Designing an antibody Fv against an actinomycete acyl-CoA dehydrogenase

The starting design is an antibody Fv that sits across a largely helical face of an acyl-CoA dehydrogenase from Actinomycetes. Every structure here is a computed model, and every binding outcome is a prediction drawn from such models.

Target: MDFKPNQSGLDRLFTTIAAEVESVDELLRGEYAGRAPEEIVAPAARAFEAIGIESLSEEWIVDYARAVSADEPFSINLG

Starting design: VH: QVQLQESGAELVRPGASVKLSCKASGYTFPISNFNWVKQRPGQGLEWIGNIYLSNGITNYNQKFKDKATLTVDKSSNTAYIQLSSPTSEDSAVYYCTRKDISGDYWGQGTTLTVSA VL: DIQLTQSPALMSASPGEKVTMTCSASSSSFYFYWYQQKPRSSPKPWIYLASKLESGVPARFSGSGSGTSYSLTISSMEAEDAATYYCQQSGFGSKTFGGGTKLELK

Modelled complex:
């Protein structure tokens, strides 16, 4: 996901989102690591939606769910 | 596994400000998205707005921007909607909804009646 | 802003008939949902992420979506399926409900 933020208001929002993305990732891995990816897609979509990230594609969420399932690193780029 | 308990029915006079509440209980997560939805008798669902529990950021349907104010108390897992200057057009059932990693949850609805 | 148009507004079906209702969106989003509402009840989450059934939803229900066109299908109508169905889409900090399709038992 390539995003080109404009200016200082976005810097504060971006910092807040990054911390919340880390919290979502930690929560999902704590609850779902090792489970089948298909069990993780819906919880992941809901978790990101709950912090205001509502533009993720199904493909991105599936790829993320596979990483959570395998407890592997995943690059989450917001800009 | 999450339960949303909305505040009780309200009967108010026009112009009297009203604040409705929605408490989440059960196995709750700190990351969630509270929404408020209006439904007048025999009518469809109108999204009023939402508030993110984690950071308090709000989004509003433009129709309700000057009518509704959403707040949240993170420590009590409770969302609030305050309706300013109610008129008969505000008489409706107000649903609280919440999404988190475990699901999409709806309260029972609060009936607001605005009468003379 | 997201705009959702549900069609038809009202329909009826006999037991055993296949039912299809549609929801047309002004933009595409993975965050697409269906809700079932019966009289004097709150809406119930029914289909999430366009095609996935909520827990307890009978297998005769299905959802599909491509681009800006989404549908809810009942393969074989049952009396208990009579209800109003709402589509809902989220995106870019906005959430919108469709106007609803009222499904009646014929």
């Amino acid at each position: 996901m390539d995003f080109k933020p404009n200016q200082s208001g976005l810097d504060r929002l971006f910092t807040t989102i990054a911390a919340e993305v880390e919290s979502v990732d930690e929560l999902l891995r704590g609850e779902y690591a090792g489970r089948a990816p298909e069990e993780i897609v819906a919880p992941a979509a809901r978790a990101f939606e709950a912090i205001g990230i509502e533009s993720l594609s199904e493909e991105w969420i599936v790829d993320y769910a596979r990483a959570v399932s395998a407890d592997e690193p995943f690059s989450i780029n917001l800009g | 596994q999450v339960q949303l308990q909305e505040s009780g029915a309200e009967l108010v006079r026009p112009g009297a400000s009203v604040k409705l509440s929605c408490k989440a209980s059960g196995y709750t997560f700190p990351i969630s998205n509270f929404n408020w939805v209006k439904q007048r008798p025999g009518q469809g669902l109108e999204w009023i707005g939402n508030i993110y529990l984690s950071n308090g950021i709000t989004n509003y349907n433009q129709k309700f921007k000057d009518k509704a104010t959403l707040t949240v108390d993170k420590s009590s897992n409770t969302a609030y909607i305050q309706l300013s200057s109610p008129t008969s057009e505000d008489s409706a059932v107000y649903y609280c909804t919440r999404k988190d990693i475990s699901g999409d949850y709806w309260g029972q609805g609060t009936t607001l009646t605005v009468s003379a | 802003d997201i705009q959702l148009t549900q069609s038809p507004a009202l329909m009826s079906a006999s037991p055993g008939e296949k039912v299809t209702m549609t929801c047309s969106a002004s933009s595409s989003s993975f965050y697409f949902y269906w809700y079932q509402q019966k009289p004097r009840s709150s809406p119930k989450p029914w289909i999430y992420l366009a095609s996935k059934l909520e827990s307890g939803v009978p297998a005769r229900f299905s959802g599909s979506g491509s681009g800006t066109s989404y549908s809810l299908t009942i393969s074989s109508m049952e009396a208990e399926d009579a209800a109003t169905y709402y589509c809902q889409q989220s995106g870019f900090g906005s959430k919108t409900f469709g106007g609803g399709t009222k499904l009646e038992l014929k």

Numbering runs sequentially along each chain. Binder residues are marked heavy or light, and all others are the target's. The heavy chain covers a nonpolar patch around Val24, Leu27 and Ala50, while the light chain reaches from Ala42 to Ile61. Between them, binder lysines meet Glu49 and Glu54. Each step mutates the best design so far, called the parent.

Heavy Asn33 rests on Ala50, heavy Asp104 grazes Arg46, and light Tyr48 meets Ala42. Light Tyr31 covers Ala45, Glu49 and Glu54 and hydrogen-bonds to the Ile53 backbone. Would heavy Asn33→Ile/Asp104→Trp with light Tyr31→Arg/Tyr48→Gln make binding worse or better? Far worse, the prediction says. No reliable pose emerges, so the cause is unclear, though losing two aromatic contacts may contribute.

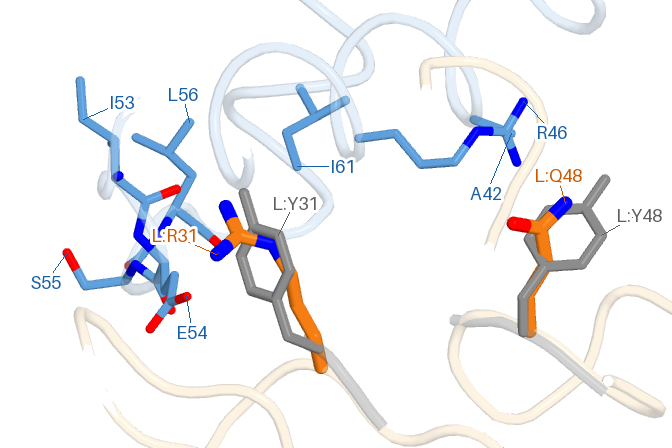
Light Tyr31→Arg/Tyr48→Gln overlaid on the parent's pose near Ala42, Ile53 and Glu54, with old side chains gray, new ones orange and target residues blue. In every panel, a dashed line is a polar contact in that particular model; the text counts only contacts that most of the models share.

Should heavy Lys99→Ile, which removes a salt bridge to Glu49, boost binding? Yes, a boost is predicted, and this becomes the parent. The isoleucine lies against Glu49. With light Lys95 also pairing with that glutamate, nonpolar packing may be worth more here than another charge.

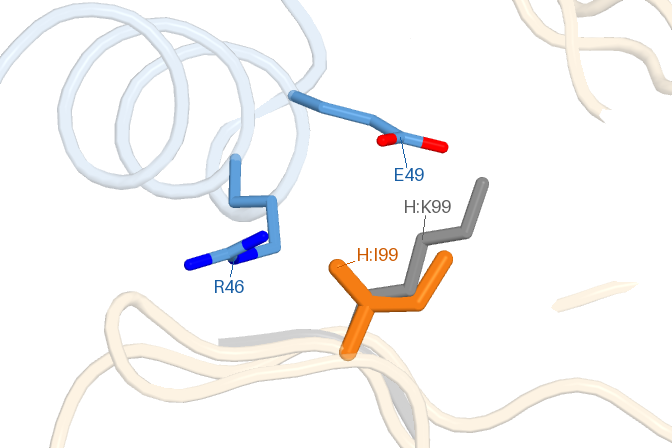
Heavy Lys99→Ile beside Arg46 and Glu49.

Heavy Asp100 brushes Arg46, and light Leu49 lies on Ala42 and Ala45. How does heavy Asp100→Asn with light Leu49→Ile compare with the parent? It is predicted to fall far short. The complex cannot be modelled with confidence, so contacts cannot explain why two conservative changes cost so much.

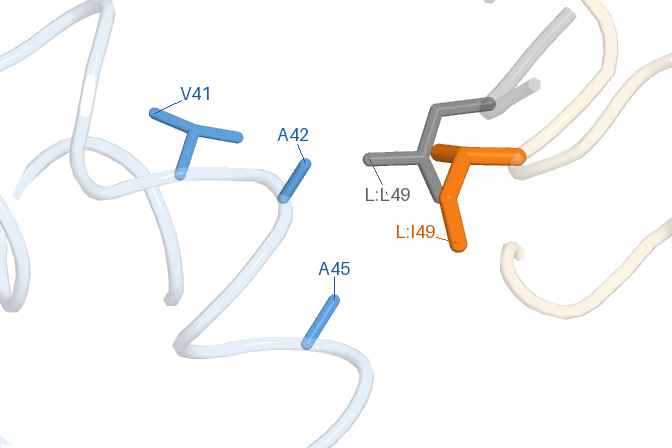
Light Leu49→Ile beside Val41, Ala42 and Ala45.

Light Phe30 nestles against Val41, Glu58 and Ile61. Would light Phe30→Tyr weaken or strengthen binding? It weakens predicted binding. The tyrosine leaves that patch and only skims Glu54. Light Leu49 also loses Ala42, although new contacts include a salt bridge from light Lys52 to Glu58. The added hydroxyl probably fits poorly where the plain ring sits.

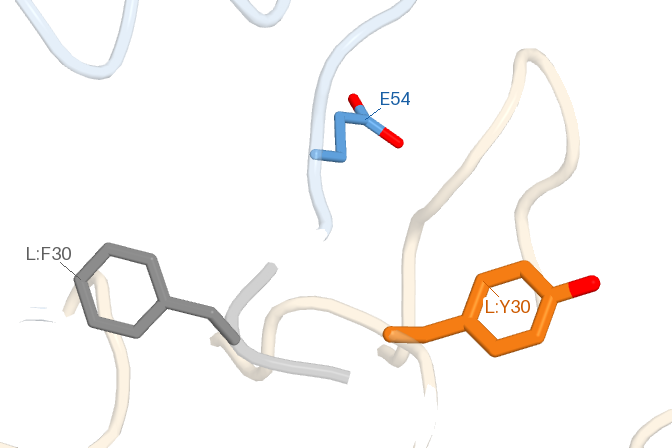
Light Phe30→Tyr near Glu54, with the parent overlaid on the variant's pose.

Heavy Ile31 touches Ser23 and Val24, and heavy Asn55 hydrogen-bonds to Glu20. Light Phe30 meets Val41, Glu58 and Ile61, and light Lys95 pairs with Glu49. Should heavy Ile31→Met/Asn55→Asp with light Phe30→Lys/Lys95→Asp help? No, expect a steep decline. There is no dependable pose, but placing two aspartates where the parent faces glutamates plausibly causes repulsion.

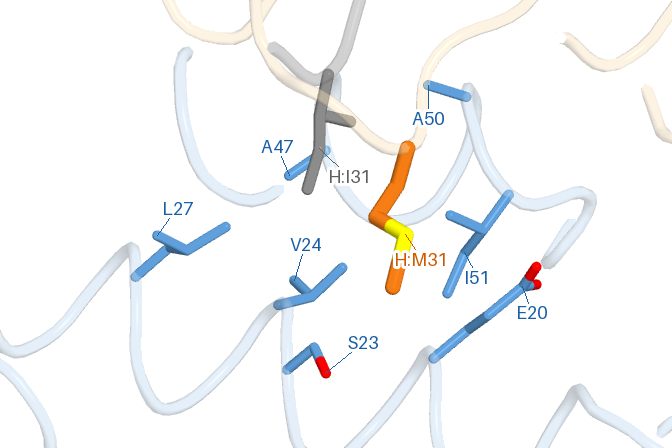
Heavy Ile31→Met among Ser23, Val24 and Leu27.

Heavy Asn33 now only skims Glu49 and Ala50, and heavy Ser54 just reaches Glu20. How does heavy Asn33→Lys/Ser54→Thr measure up? It is predicted to outperform the parent and replaces it. The lysine presses against Glu49 and Ala50 and forms salt bridges with Glu49 and Glu54, while the threonine stays marginal. Charge pairing is the likely reason, though neither mutation is tested alone.

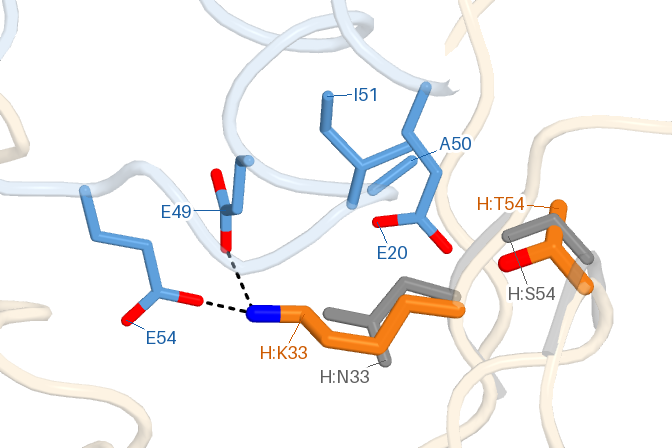
Heavy Asn33→Lys/Ser54→Thr with Glu20, Glu49, Ala50 and Glu54.

Heavy Phe29 lies on Leu27 and Glu31, and heavy Tyr52 spans Ala50, Ile51 and Gly52. Would heavy Phe29→Tyr/Tyr52→Ile make a worse binder or a better one? Better, by prediction, and both carry forward. The new tyrosine keeps Leu27 and the isoleucine keeps Ile51. Heavy Lys33 trades its Glu49 salt bridge for a hydrogen bond to that residue's backbone, and light Tyr33 gains a hydrogen bond to Glu49. A better fit around this glutamate may outweigh the lost packing.

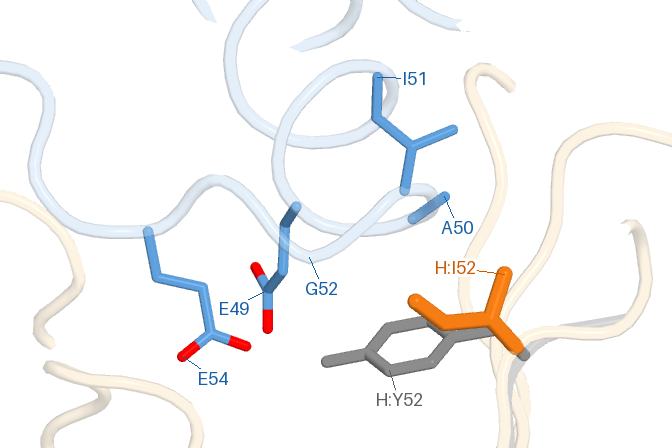
Heavy Tyr52→Ile beside Ala50, Ile51 and Gly52.

Heavy Ile101 contacts Leu27, Glu31 and Ala47, with a backbone hydrogen bond to Arg46, while light Ser94 grazes Glu54. Should heavy Ile101→Pro with light Ser94→Leu improve binding? No, expect a decline. The proline loses Glu31 but keeps the rest, and the leucine adds no contact. Proline's compact ring may cover this surface less well.

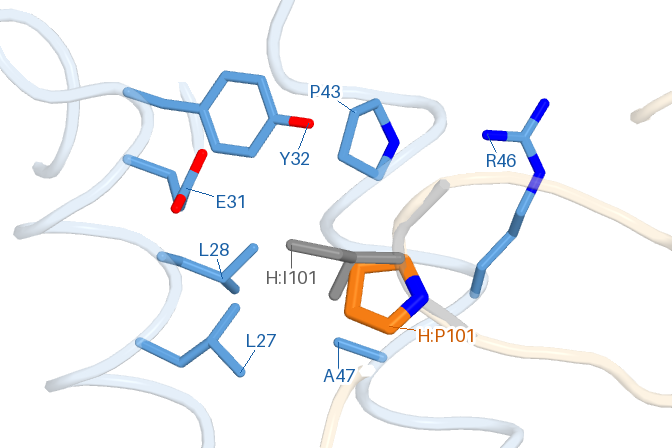
Heavy Ile101→Pro among Leu27, Glu31, Arg46 and Ala47.

Heavy Asn55 hydrogen-bonds to Glu20, while heavy Ile57 has no lasting target contact. How does heavy Asn55→Ser/Ile57→Asn compare? It is expected to roughly match the parent, which stays. The serine scarcely reaches Glu20 and the new asparagine finds no steady partner, suggesting that this hydrogen bond is worth little.

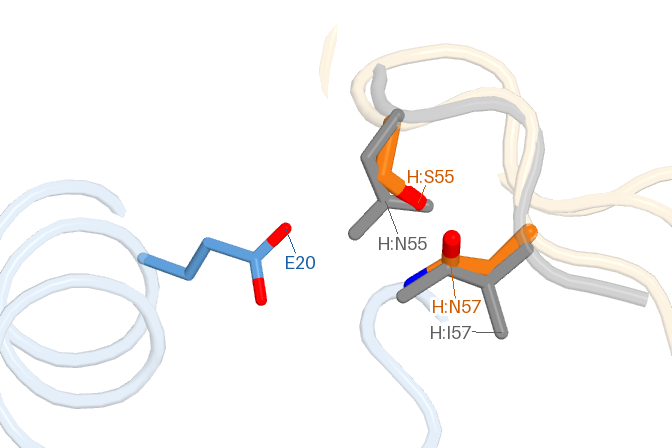
Heavy Asn55→Ser/Ile57→Asn with Glu20.

Heavy Gly103 makes only glancing contact with Arg46. Would heavy Gly103→Ser hurt or help? It hurts predicted binding badly. The serine's contact is just as faint, and heavy Ser102 gains a backbone hydrogen bond to Arg46. These contacts do not explain the loss. Perhaps the loop needs a backbone shape that glycine adopts most easily.

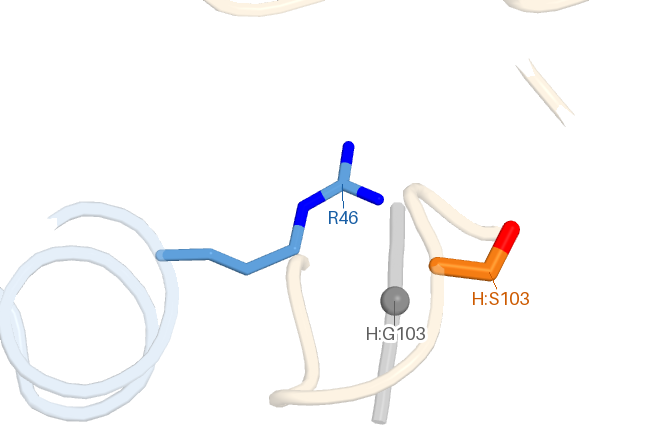
Heavy Gly103→Ser near Arg46, with the parent overlaid on the variant's pose.

Light Tyr31 covers Ala45, Glu49, Glu54 and Ile61 and bonds to the Ile53 backbone. Heavy Ser32 brushes Ala50, while light Ser90 and light Gly91 brush Glu54. Should heavy Ser32→Ala with light Tyr31→Phe/Ser90→Ala/Gly91→Leu boost binding? Yes, a gain is predicted, making this the parent. Light Phe31 keeps the ring's packing without the hydrogen bond, light Ala90 settles on Glu54, light Leu91 reaches Ser55, and heavy Ala32 stays marginal. Light Phe92 adds a backbone hydrogen bond to Glu54, and heavy Ile99 gains Ala50. Closer packing probably helps, but no single mutation can be credited.

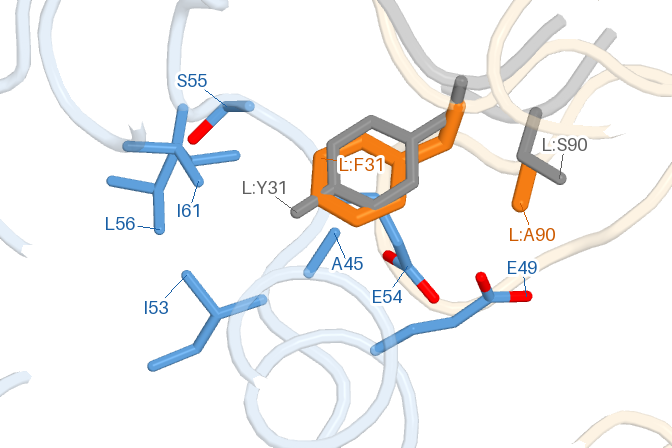
Light Tyr31→Phe/Ser90→Ala with Ala45, Glu49, Glu54 and Ile61.

Heavy Ile99 now lies against Arg46, Glu49 and Ala50, and heavy Gly103 still grazes Arg46. How does heavy Ile99→Asn/Gly103→Val fare against the parent? It is predicted to do far worse. Both new residues make only faint contact. Heavy Asp100 and heavy Ile101 lose their backbone bonds to Arg46, which instead engages heavy Ser102, light Tyr48 and light Glu54. Lost packing and a distorted loop could both contribute.

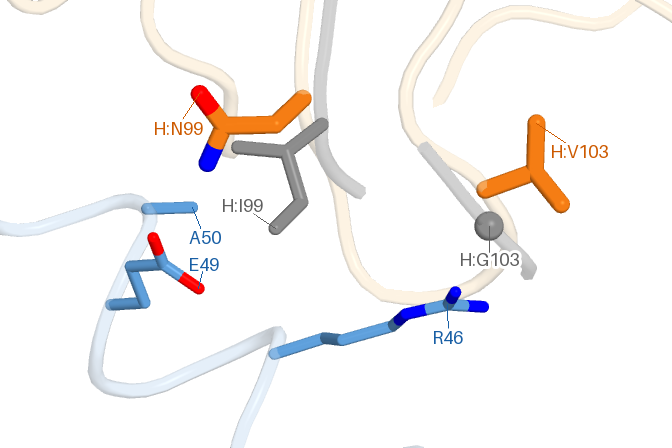
Heavy Ile99→Asn/Gly103→Val beside Arg46, Glu49 and Ala50.

Light Ser29 skims the target's Glu54, and light Phe31 covers Ala45, Glu49, Glu54 and Ile61. Would light Ser29→Tyr/Phe31→Asp leave binding worse or better? Worse, in the model. The tyrosine merely brushes Ser55, the aspartate keeps only Glu54, and light Tyr33 loses Glu49. A small acid is probably a poor substitute for a ring lying between glutamates.

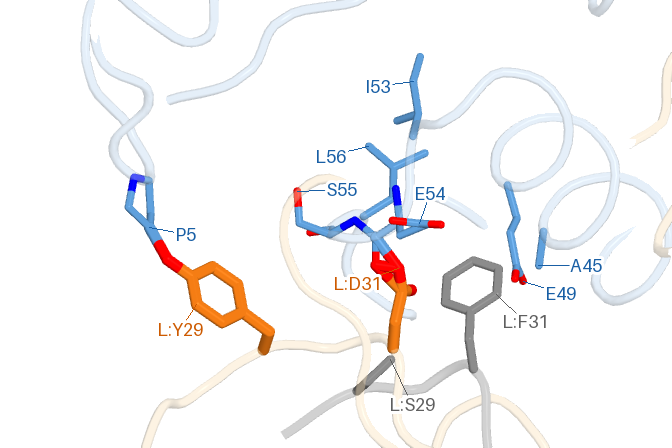
Light Ser29→Tyr/Phe31→Asp with Ala45, Glu49, Glu54 and Ser55.

Heavy Ile31 sits on Ser23, Val24 and Leu27, and light Phe92 makes its backbone bond to Glu54. Should heavy Ile31→Trp with light Phe92→Tyr strengthen binding? No, a decline is expected. The tryptophan adds Ile51, but the tyrosine has no steady contact. Despite some gains elsewhere, heavy Lys33 and heavy Ile99 lose Ala50. The bulky ring may displace its neighbours, though the lost backbone bond could matter too.

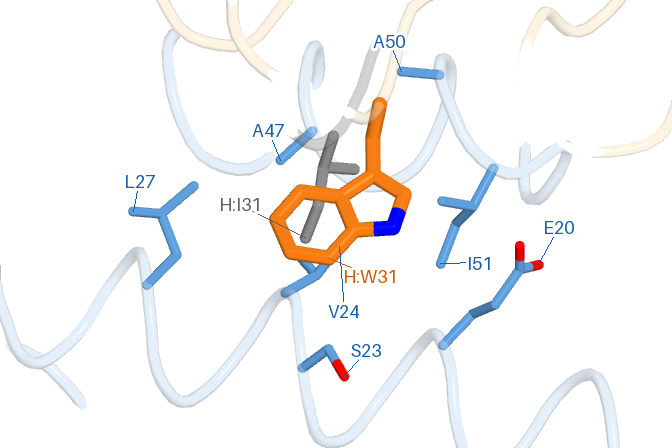
Heavy Ile31→Trp among Ser23, Val24, Leu27 and Ile51.

Heavy Ile101 still touches Leu27, Glu31 and Ala47 and bonds to Arg46. How does heavy Ile101→Leu compare with the parent? Predicted binding is about equal, so the parent stays. The leucine keeps Leu27 and the backbone bond, swapping its other contacts for Tyr32 and Pro43, while heavy Asp100 loses its bond to Arg46. The site seems to accept either aliphatic shape.

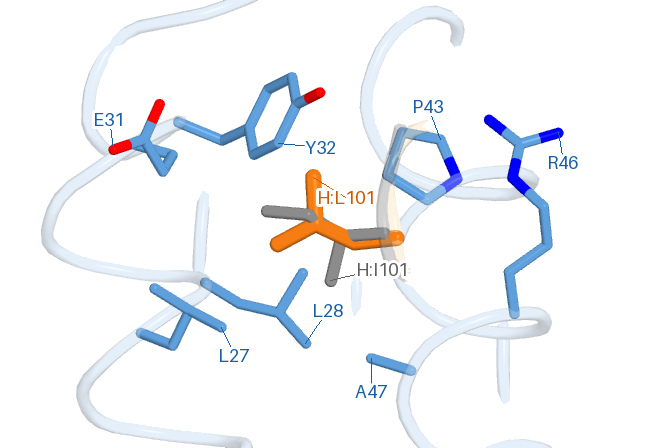
Heavy Ile101→Leu among Leu27, Tyr32, Pro43 and Arg46.

The best design overall carries heavy Phe29→Tyr/Ser32→Ala/Asn33→Lys/Tyr52→Ile/Ser54→Thr/Lys99→Ile and light Tyr31→Phe/Ser90→Ala/Gly91→Leu. It is predicted to bind far better than the start, with a confidently modelled interface.

Final design: VH: QVQLQESGAELVRPGASVKLSCKASGYTYPIAKFNWVKQRPGQGLEWIGNIILTNGITNYNQKFKDKATLTVDKSSNTAYIQLSSPTSEDSAVYYCTRIDISGDYWGQGTTLTVSA VL: DIQLTQSPALMSASPGEKVTMTCSASSSSFFFYWYQQKPRSSPKPWIYLASKLESGVPARFSGSGSGTSYSLTISSMEAEDAATYYCQQALFGSKTFGGGTKLELK

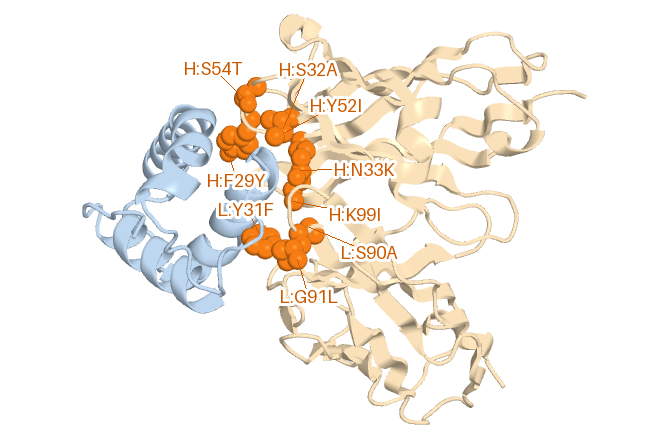
The whole final complex, with the target pale blue, the binder pale orange and side chains that differ from the start as orange spheres.

What does this target want from a binder? The predictions favor nonpolar packing around a few well-placed positive charges. On the heavy chain, that means isoleucine at 99 against Arg46, Glu49 and Ala50, the only gain traced to one mutation, and medium aliphatic side chains at 31 and 101 around Leu27. On the light chain, it means phenylalanines at 30 and 31 near Ile61. Heavy Lys33 and light Lys95 pair with Glu54 and Glu49, helped by light Tyr33, while backbone hydrogen bonds hold Arg46 and Glu54. Heavy Tyr29, heavy Ile52, light Ala90 and light Leu91 are favored as parts of combinations.

The predictions argue most directly against replacing heavy Gly103 or adding a hydroxyl to light Phe30. With less certainty, because the mutations come in groups, they also discourage acids facing the target's glutamates, either charge at light 31, tryptophan at heavy 31 and proline at heavy 101.